# Mutating a nanobody against the chaperone HslO

The target is the Hsp33 family molecular chaperone HslO from Lactobacillales, possibly a single domain of it.

Target sequence: ILEKMPVQFKCDCSKEKFATALIAVGIDELNAMIDEDQGAEAVCQFCNNKYHYSEEELIELRDEAIRNTKQK

Starting nanobody, numbered sequentially along the chain: QVQLVESGGGSAQPGGSLRLSCAVSGSRSGLRYIGWFRQAPGKQRELVARIDMLYGETNYADSVKGRFTISRDNGWNTVYLQSNSLKPEDSAVYYCNVLYPLDDDAMYLEYWGQGTQVTVSS

Computed backbone of the complex, before any changes:
Amino acid sequence: ILEKMPVQFKCDCSKEKFATALIAVGIDELNAMIDEDQGAEAVCQFCNNKYHYSEEELIELRDEAIRNTKQK
Amino acid sequence: QVQLVESGGGSAQPGGSLRLSCAVSGSRSGLRYIGWFRQAPGKQRELVARIDMLYGETNYADSVKGRFTISRDNGWNTVYLQSNSLKPEDSAVYYCNVLYPLDDDAMYLEYWGQGTQVTVSS
Repeated sequence: ILEKMPVQFKCDCSKEKFATALIAVGIDELNAMIDEDQGAEAVCQFCNNKYHYSEEELIELRDEAIRNTKQK
Repeated sequence: QVQLVESGGGSAQPGGSLRLSCAVSGSRSGLRYIGWFRQAPGKQRELVARIDMLYGETNYADSVKGRFTISRDNGWNTVYLQSNSLKPEDSAVYYCNVLYPLDDDAMYLEYWGQGTQVTVSS
């Protein structure tokens, strides 16, 4: 019965998926966020969940971005 | 870096008008949404108005429809909130809010201004 199923938008956003998107913005952008914003606030437009990244978390993501560029 | 410069807050009498400005600057491109939220003492922050910078669509809280108009400056990342027919219940700290896309349709970086006080005498 279709009407008996909960009808909800299944958003597959997560802190990990936002982290992947942040890594993809690149080292220069991550350094700017670290240096100027000391963190980042990310929001999913579909579910309005918000994800906070501390300065330390951004540094970890930046280091991951660096490791990715060193992979041969 | 993203910087938001808010201006235009202050005091008004009931029935009066104020024009709020939010100038967005910095190295990040692709600004998608600029909007205004407000928070009165003891209340949760609520959306007042938002404009889609790509398509020009606007959204308003029901409580301000017909009284407030959000608009944008030609060629600049500046947004205005023309706030007419002000009421004491419009008194709040008004915050500029901007969203930059991280991904095509769903994920955004969010930035807030420091807030500007609007006080409408009772």

All structures and binding effects here are computed predictions, plausible but unmeasured.

## 1. Glu110Tyr

Glu110, in the binder's CDR3, forms a backbone hydrogen bond with target Glu41 and a salt bridge with target Lys50. With tyrosine here, the variant is expected to be a much weaker binder than the starting design, which remains the incumbent. It cannot be placed reliably on the target. Tyrosine could still pair through its backbone, so the lost negative charge or added bulk is probably responsible.

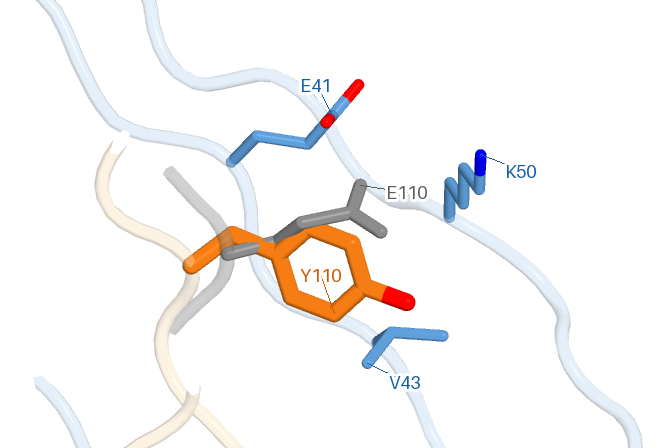
Glu110Tyr near target Glu41, Val43 and Lys50, with the old side chain in gray, the new one in orange and target residues in blue. In every panel, a dashed line is a polar contact in that particular model; the text counts only contacts that most of the models share.

## 2. Tyr33Phe

The binder's Tyr33, in CDR1, lies against target Gln45 and hydrogen-bonds to it. Removing its hydroxyl is predicted to be tolerated but brings no gain, so the incumbent stays. Phe33 makes no lasting contact, while binder Glu110 now touches target Val43. The hydrogen bond seems dispensable.

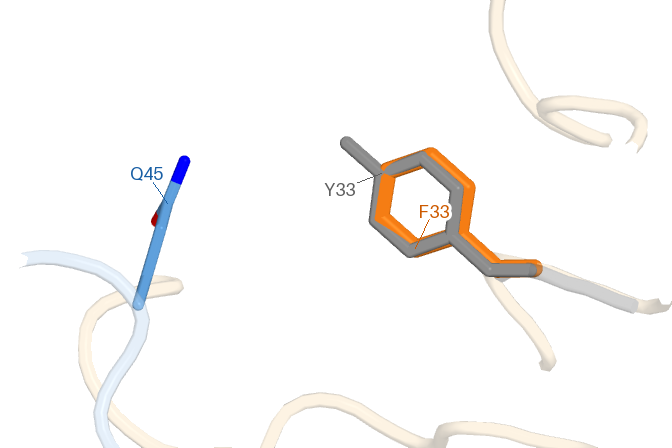
Tyr33Phe beside target Gln45.

## 3. Tyr108Ile/Tyr111Asn

In CDR3, Tyr108 pairs its backbone with target Val43 and rests on target Gln45, while Tyr111 hydrogen-bonds to target Asp37. The variant ranks far worse, and its position on the target is uncertain. Isoleucine lacks the flat ring that met Gln45, and asparagine may be too short to reach Asp37. Either change could explain the loss.

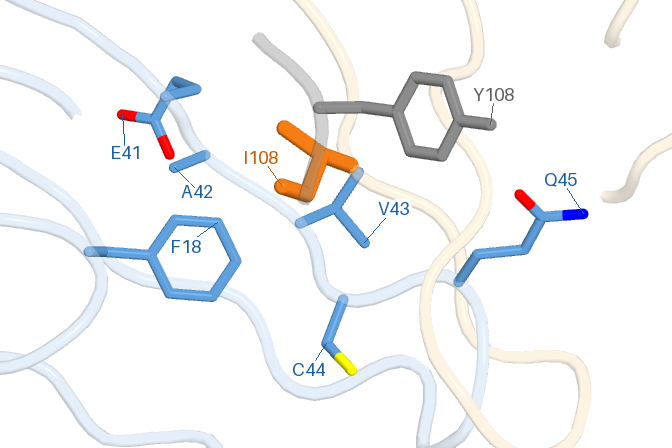
Tyr108Ile, with the variant laid onto the earlier pose, near target Val43, Cys44 and Gln45.

## 4. Tyr33Phe/Leu102Tyr

The mutation that removes Tyr33's bond to target Gln45 is now combined with one at CDR3 Leu102, which touches Phe18, Ala21 and Leu22 on a target helix. This pair comes out behind in the prediction, with no dependable binding geometry. Since Tyr33Phe alone is neutral, Leu102Tyr is the likelier cause. A long ring with a polar tip may fit poorly on this hydrophobic patch.

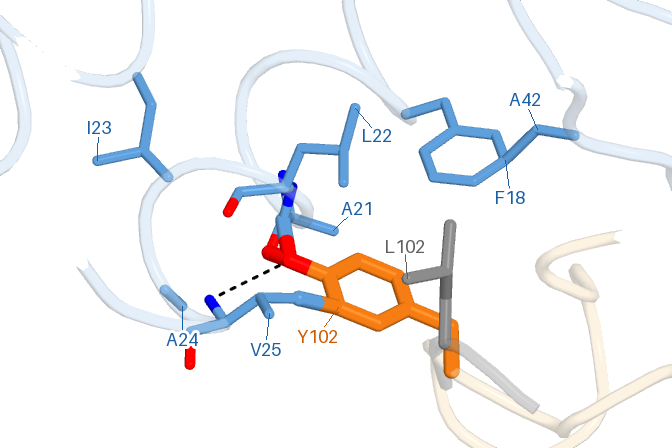
Leu102Tyr near target Phe18, Ala21, Leu22 and Val25.

## 5. Asp105Tyr/Met107Ser

CDR3 Asp105 only grazes target Gln45 and Phe46, whereas Met107 lies against the helical target residues Lys17 and Phe18. Changing both is predicted to be damaging, and the model settles on no clear pose. Serine cannot supply methionine's long nonpolar surface, which is a plausible reason, though the tyrosine may also contribute.

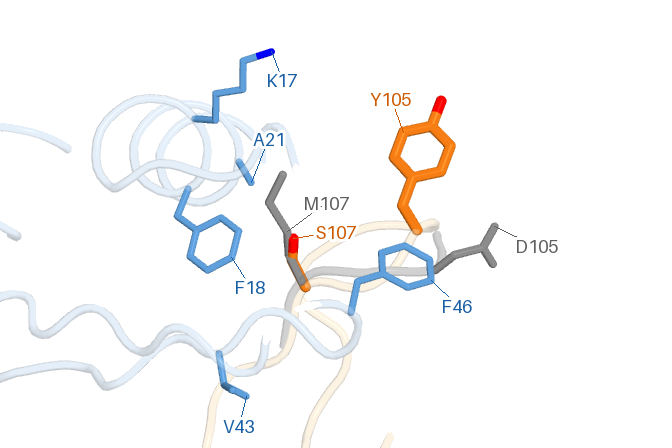
Asp105Tyr/Met107Ser with target Lys17, Phe18 and Phe46.

## 6. Ala106Gln

CDR3 Ala106 makes a backbone hydrogen bond with target Gln45 and touches target Phe46. The glutamine variant is expected to be a stronger binder and becomes the incumbent. Gln106 keeps those contacts, reaches target Cys44 and hydrogen-bonds to Asp12 in a target loop. The longer side chain appears to fill space that alanine leaves empty. Binder Tyr33 loses its hydrogen bond to Gln45, again suggesting that this bond matters little.

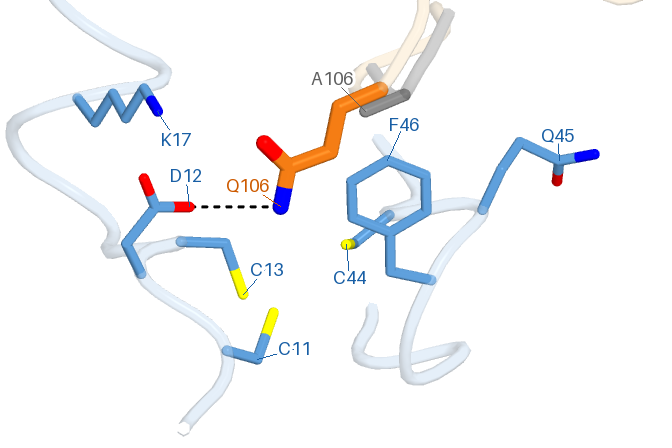
Ala106Gln among target Asp12, Cys44, Gln45 and Phe46.

## 7. Leu102His

In the new incumbent, binder Leu102 sits on target Ala21 and Leu22. Histidine ranks worse and is not kept. It touches target Val25 instead, and its neighbors rearrange. Binder Gln106 loses target Asp12 and gains Phe18, while binder Met107 leaves target Lys17 for Leu22 and Ala42. A polar ring probably suits this nonpolar surface less well than leucine, and the new contacts do not compensate.

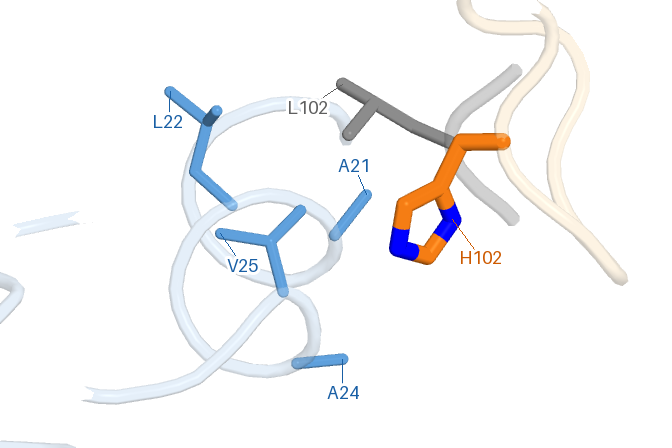
Leu102His beside target Ala21, Leu22 and Val25.

## 8. Gln106His

Binder Gln106 hydrogen-bonds to target Asp12, touches Cys44 and Phe46, and pairs its backbone with Gln45. Histidine comes out level in the prediction, so glutamine stays. His106 keeps all of these except the bond to Asp12. Binder Tyr33 also gains contact with target Gln45, and binder Asp105 with Phe46. Filling the space beside Cys44 may therefore matter more than that particular hydrogen bond.

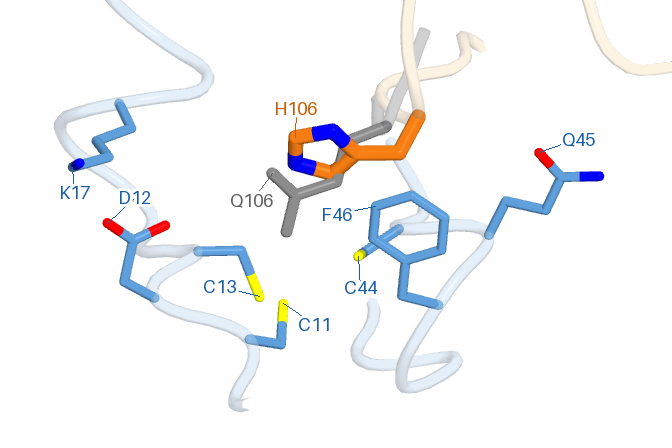
Gln106His among target Asp12, Cys44, Gln45 and Phe46.

## 9. Leu99Tyr/Tyr108Ser

CDR3 Leu99 brushes target Val43 and Gln45, the residues that Tyr108 engages through its backbone and side chain respectively. The variant is expected to be a weaker binder than the incumbent. Tyr99 touches Val43, and binder Leu102 gains target Val25. Ser108 keeps the backbone pairing and the Gln45 contact, even adding a hydrogen bond to Gln45. The contacts do not explain the loss, although serine covers much less surface than a ring.

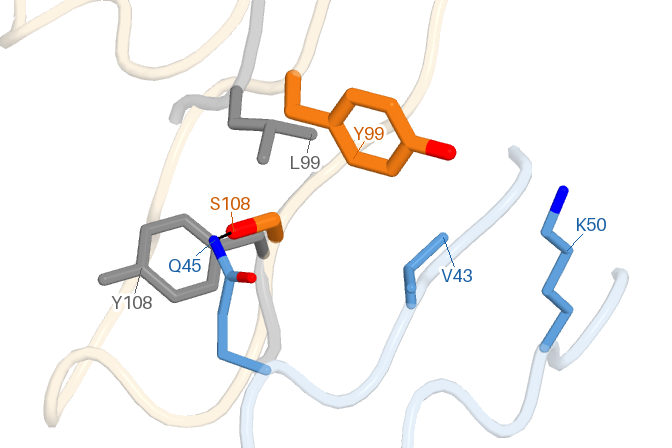
Leu99Tyr/Tyr108Ser near target Val43, Gln45 and Lys50.

## 10. Ser29Phe/Asp105Phe

Neither Ser29 in CDR1 nor Asp105 in CDR3 has a persistent target contact in the incumbent. Placing phenylalanine at both is predicted to be advantageous, and both mutations are carried forward. Binder Phe29 lies against target Val25 and Glu29, and binder Phe105 meets target Phe46. Each plausibly buries nonpolar surface that a small polar residue leaves exposed, but their separate contributions are unknown.

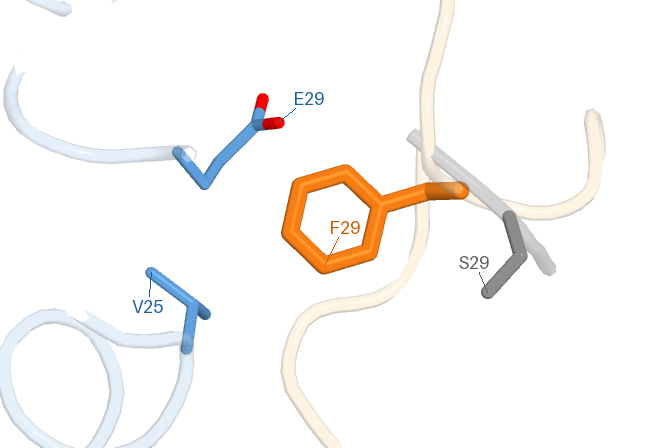
Ser29Phe beside target Val25 and Glu29.

## 11. Arg28Tyr/Phe29Tyr

In CDR1, Arg28 leans on target Glu29 and forms a salt bridge with it, while Phe29 touches target Val25 and Glu29. The double tyrosine falls far behind in the prediction. Neither new ring holds on to the target. Binder Gln1 and Tyr111 lose their hydrogen bonds to target Glu36 and Asp37, although binder Leu109 gains Leu22. Removing a positive charge beside this acidic stretch may be costly, as may adding a hydroxyl at binder position 29.

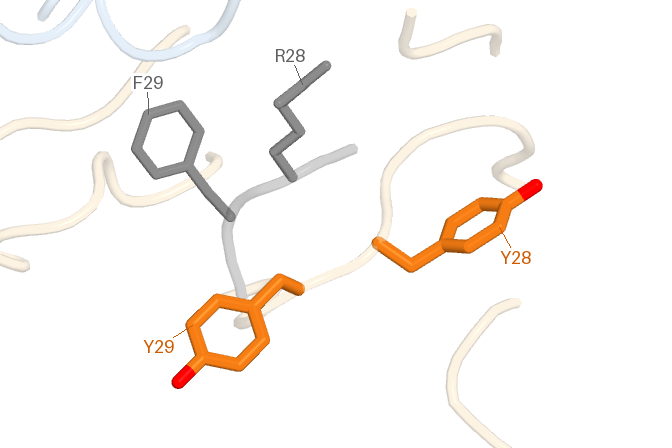
Arg28Tyr/Phe29Tyr, with the old binder laid onto the new pose and no target residue close enough to draw.

## 12. Thr58Ile

Thr58, in the binder's CDR2, has no regular contact with the target. Isoleucine ranks about the same, leaving the incumbent in place. It makes no contact either, which fits a position outside the interface. Elsewhere, binder Arg28 lies less closely against target Glu29.

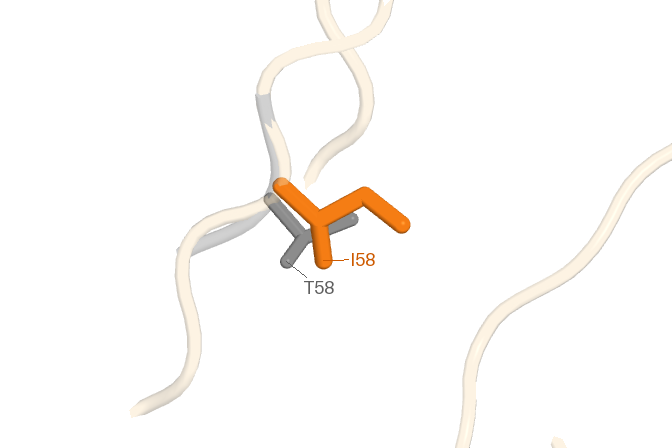
Thr58Ile, with no target residue near enough to show.

## 13. Thr58Ile/Tyr108Phe

The mutation at the noncontacting Thr58 is now joined by one at Tyr108, which pairs with the backbone of target Val43 and rests on Gln45. This variant comes out ahead in the prediction and becomes the incumbent, with both mutations. Phe108 keeps the same contacts, and Ile58 still has none. Binder Glu110 gains target Val43, while binder Arg28 lets go of target Glu29, salt bridge included.

Because Thr58Ile alone is neutral, Tyr108Phe probably supplies the gain. The contacts give no clear reason, but a ring without a hydroxyl may be easier to bury.

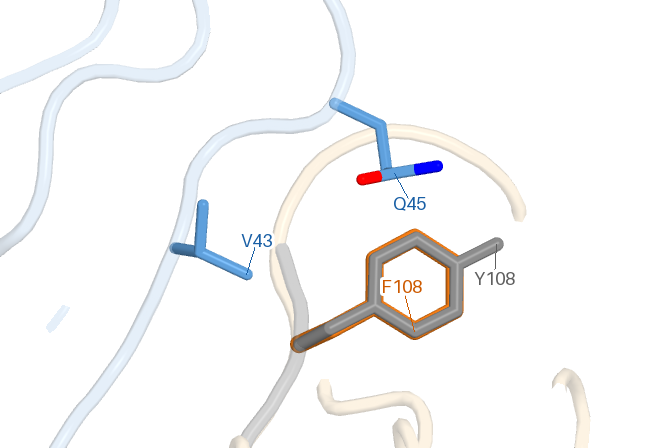
Tyr108Phe beside target Val43 and Gln45.

## 14. Leu102Phe/Phe105Ser

Binder Leu102 touches target Ala21 and Leu22, and binder Phe105 touches target Phe46. Mutating both is predicted to be severely damaging. Phe102 keeps leucine's partners and adds target Val25, while Ser105 meets target Phe18 instead of Phe46. Binder Leu99, Gln106 and Met107 lose target Gln45, Asp12 and Lys17 respectively. Met107 gains target Ala42, and Arg28 regains its salt bridge with target Glu29. The larger residue at 102 may displace CDR3, or the missing ring at 105 may loosen it.

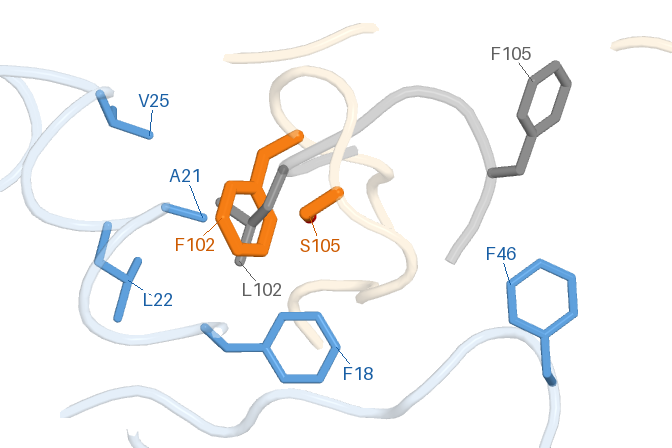
Leu102Phe/Phe105Ser near target Phe18, Ala21, Leu22, Val25 and Phe46.

## 15. Phe29Tyr/Phe108Tyr

Binder Phe29 now only skims target Glu29, while Phe108 holds target Val43 and Gln45. With a hydroxyl on each ring, the variant is expected to be a much weaker binder. Tyr108 keeps the contacts, but Tyr29 makes no stable ones. Binder Gln1 loses its hydrogen bond to target Glu36, Arg28 leaves target Met33, and Leu99 leaves target Gln45. Undoing Tyr108Phe probably explains some of the drop. Tyr29 is also suspect, since both variants carrying it fare badly and lose the Gln1 bond.

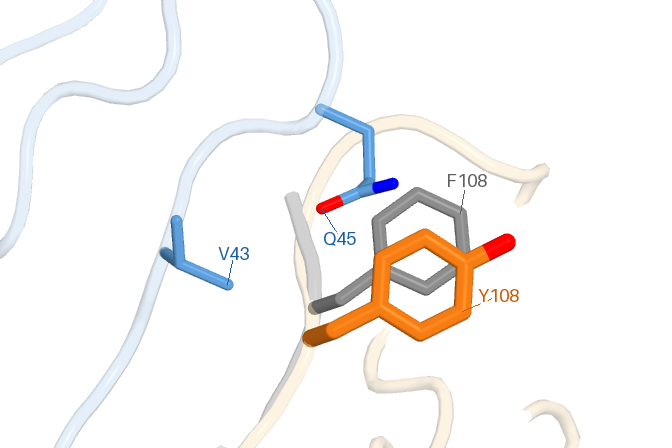
Phe108Tyr beside target Val43 and Gln45.

## 16. Gln106Phe/Phe108Val

Binder Gln106 contacts target Asp12, Cys44, Gln45 and Phe46, and Phe108 contacts target Val43 and Gln45. The variant ranks far worse and yields no trustworthy pose. Phenylalanine may be too bulky or too nonpolar for a site that accepts glutamine and histidine. Valine, like isoleucine earlier, replaces the ring at 108 with a branched side chain. The two effects cannot be separated.

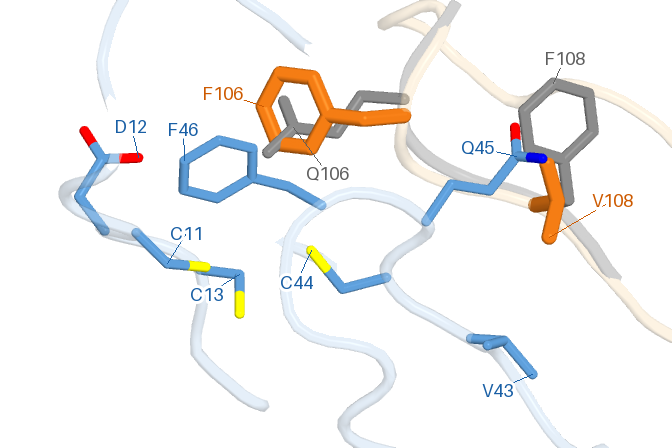
Gln106Phe/Phe108Val near target Asp12, Val43, Cys44, Gln45 and Phe46.

## 17. Tyr33Trp/Leu109Pro

Binder Tyr33 has only a glancing contact with target Gln45, and CDR3 Leu109 lies against target Met33. This pair finishes far behind in the prediction, with its placement unresolved. Proline restricts the backbone between residues 108 and 110, both of which pair with a target strand, so it may disrupt that pairing. Tryptophan's bulk could also contribute.

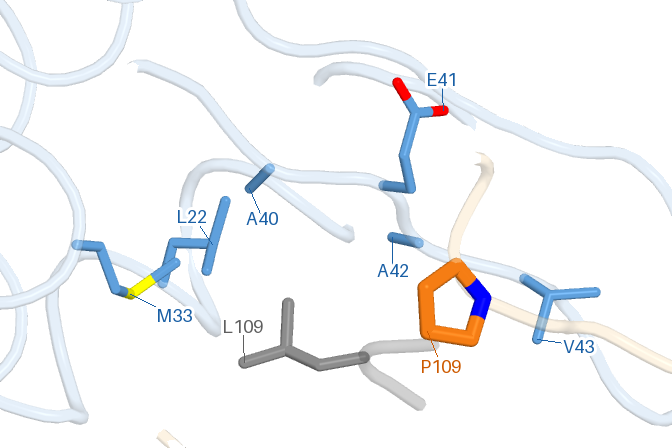
Leu109Pro, with the variant laid onto the earlier pose, near target Met33, Glu41, Ala42 and Val43.

## 18. Leu99Tyr/Leu102Ile

Binder Leu99 touches target Val43 and Gln45, and Leu102 touches target Ala21 and Leu22. The variant is expected to be a far weaker binder, so the incumbent stands. Tyr99 retains only Val43, and Ile102 shifts to target Val25. As with Leu102His, binder Gln106 gains target Phe18, and Met107 trades target Lys17 for Leu22 and Ala42. Binder Arg28 loses target Met33, and Phe105 loses target Phe46. The repeated rearrangement suggests that leucine's shape matters at 102, although Tyr99 also appears only in losing variants.

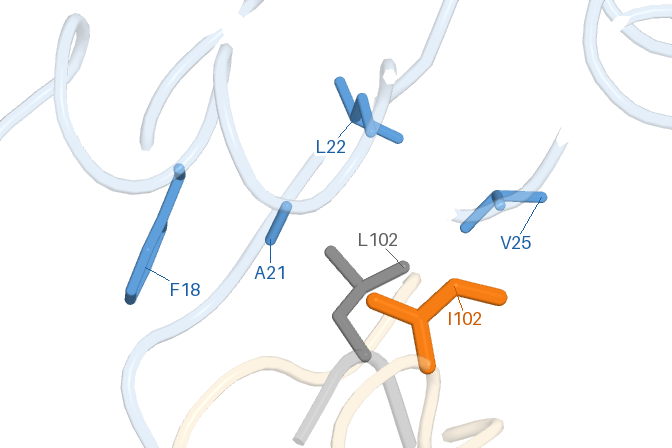
Leu102Ile near target Phe18, Ala21, Leu22 and Val25.

## What the predictions favor

The best design is variant 13, which carries Ser29Phe/Thr58Ile/Asp105Phe/Ala106Gln/Tyr108Phe. It ranks far better than the starting nanobody, and its modelled interface is moderately confident.

Final sequence: QVQLVESGGGSAQPGGSLRLSCAVSGSRFGLRYIGWFRQAPGKQRELVARIDMLYGEINYADSVKGRFTISRDNGWNTVYLQSNSLKPEDSAVYYCNVLYPLDDFQMFLEYWGQGTQVTVSS

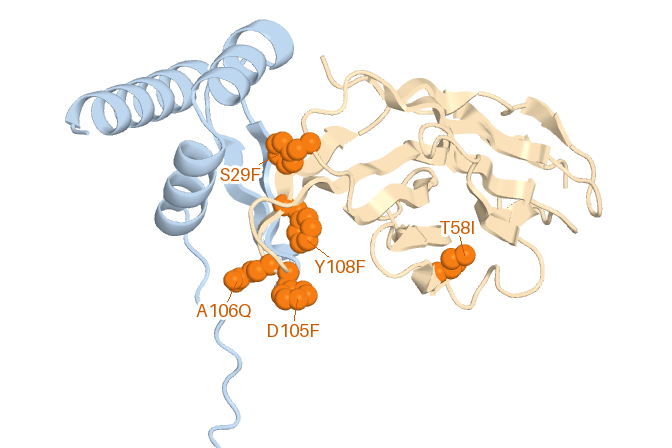
The final complex, with the target in pale blue, the binder in pale orange and side chains that differ from the start as orange spheres.

CDR3 carries most of the modelled interface. Binder residues 106, 108 and 110 pair their backbones with target Gln45, Val43 and Glu41, along a strand and its adjoining loop. The predictions favor glutamine or histidine at 106, phenylalanine at 108, and glutamate at 110 opposite target Lys50.

Around this pairing, the predictions favor nonpolar side chains. Binder Leu102 and Met107 cover the target helix from Lys17 to Leu22. Leu99 meets target Val43 and Gln45, Phe105 meets target Phe46, and Leu109 meets target Met33. Phe29 arrives together with Phe105 but ends with little contact, so its role is less certain.

The target's acidic Glu36 and Asp37 take polar partners: binder Arg28 forms salt bridges with both, Gln1 hydrogen-bonds to Glu36, and Tyr111 to Asp37. Binder position 58 and the hydroxyl of Tyr33 seem to matter little.

The clearest changes to avoid are tyrosine at binder position 110 and replacing Leu102. On evidence from paired mutations only, the predictions also disfavor tyrosine at 29 or 99, nonaromatic residues at 108, serine at 105 or 107, proline at 109, and the loss of Arg28 or Tyr111.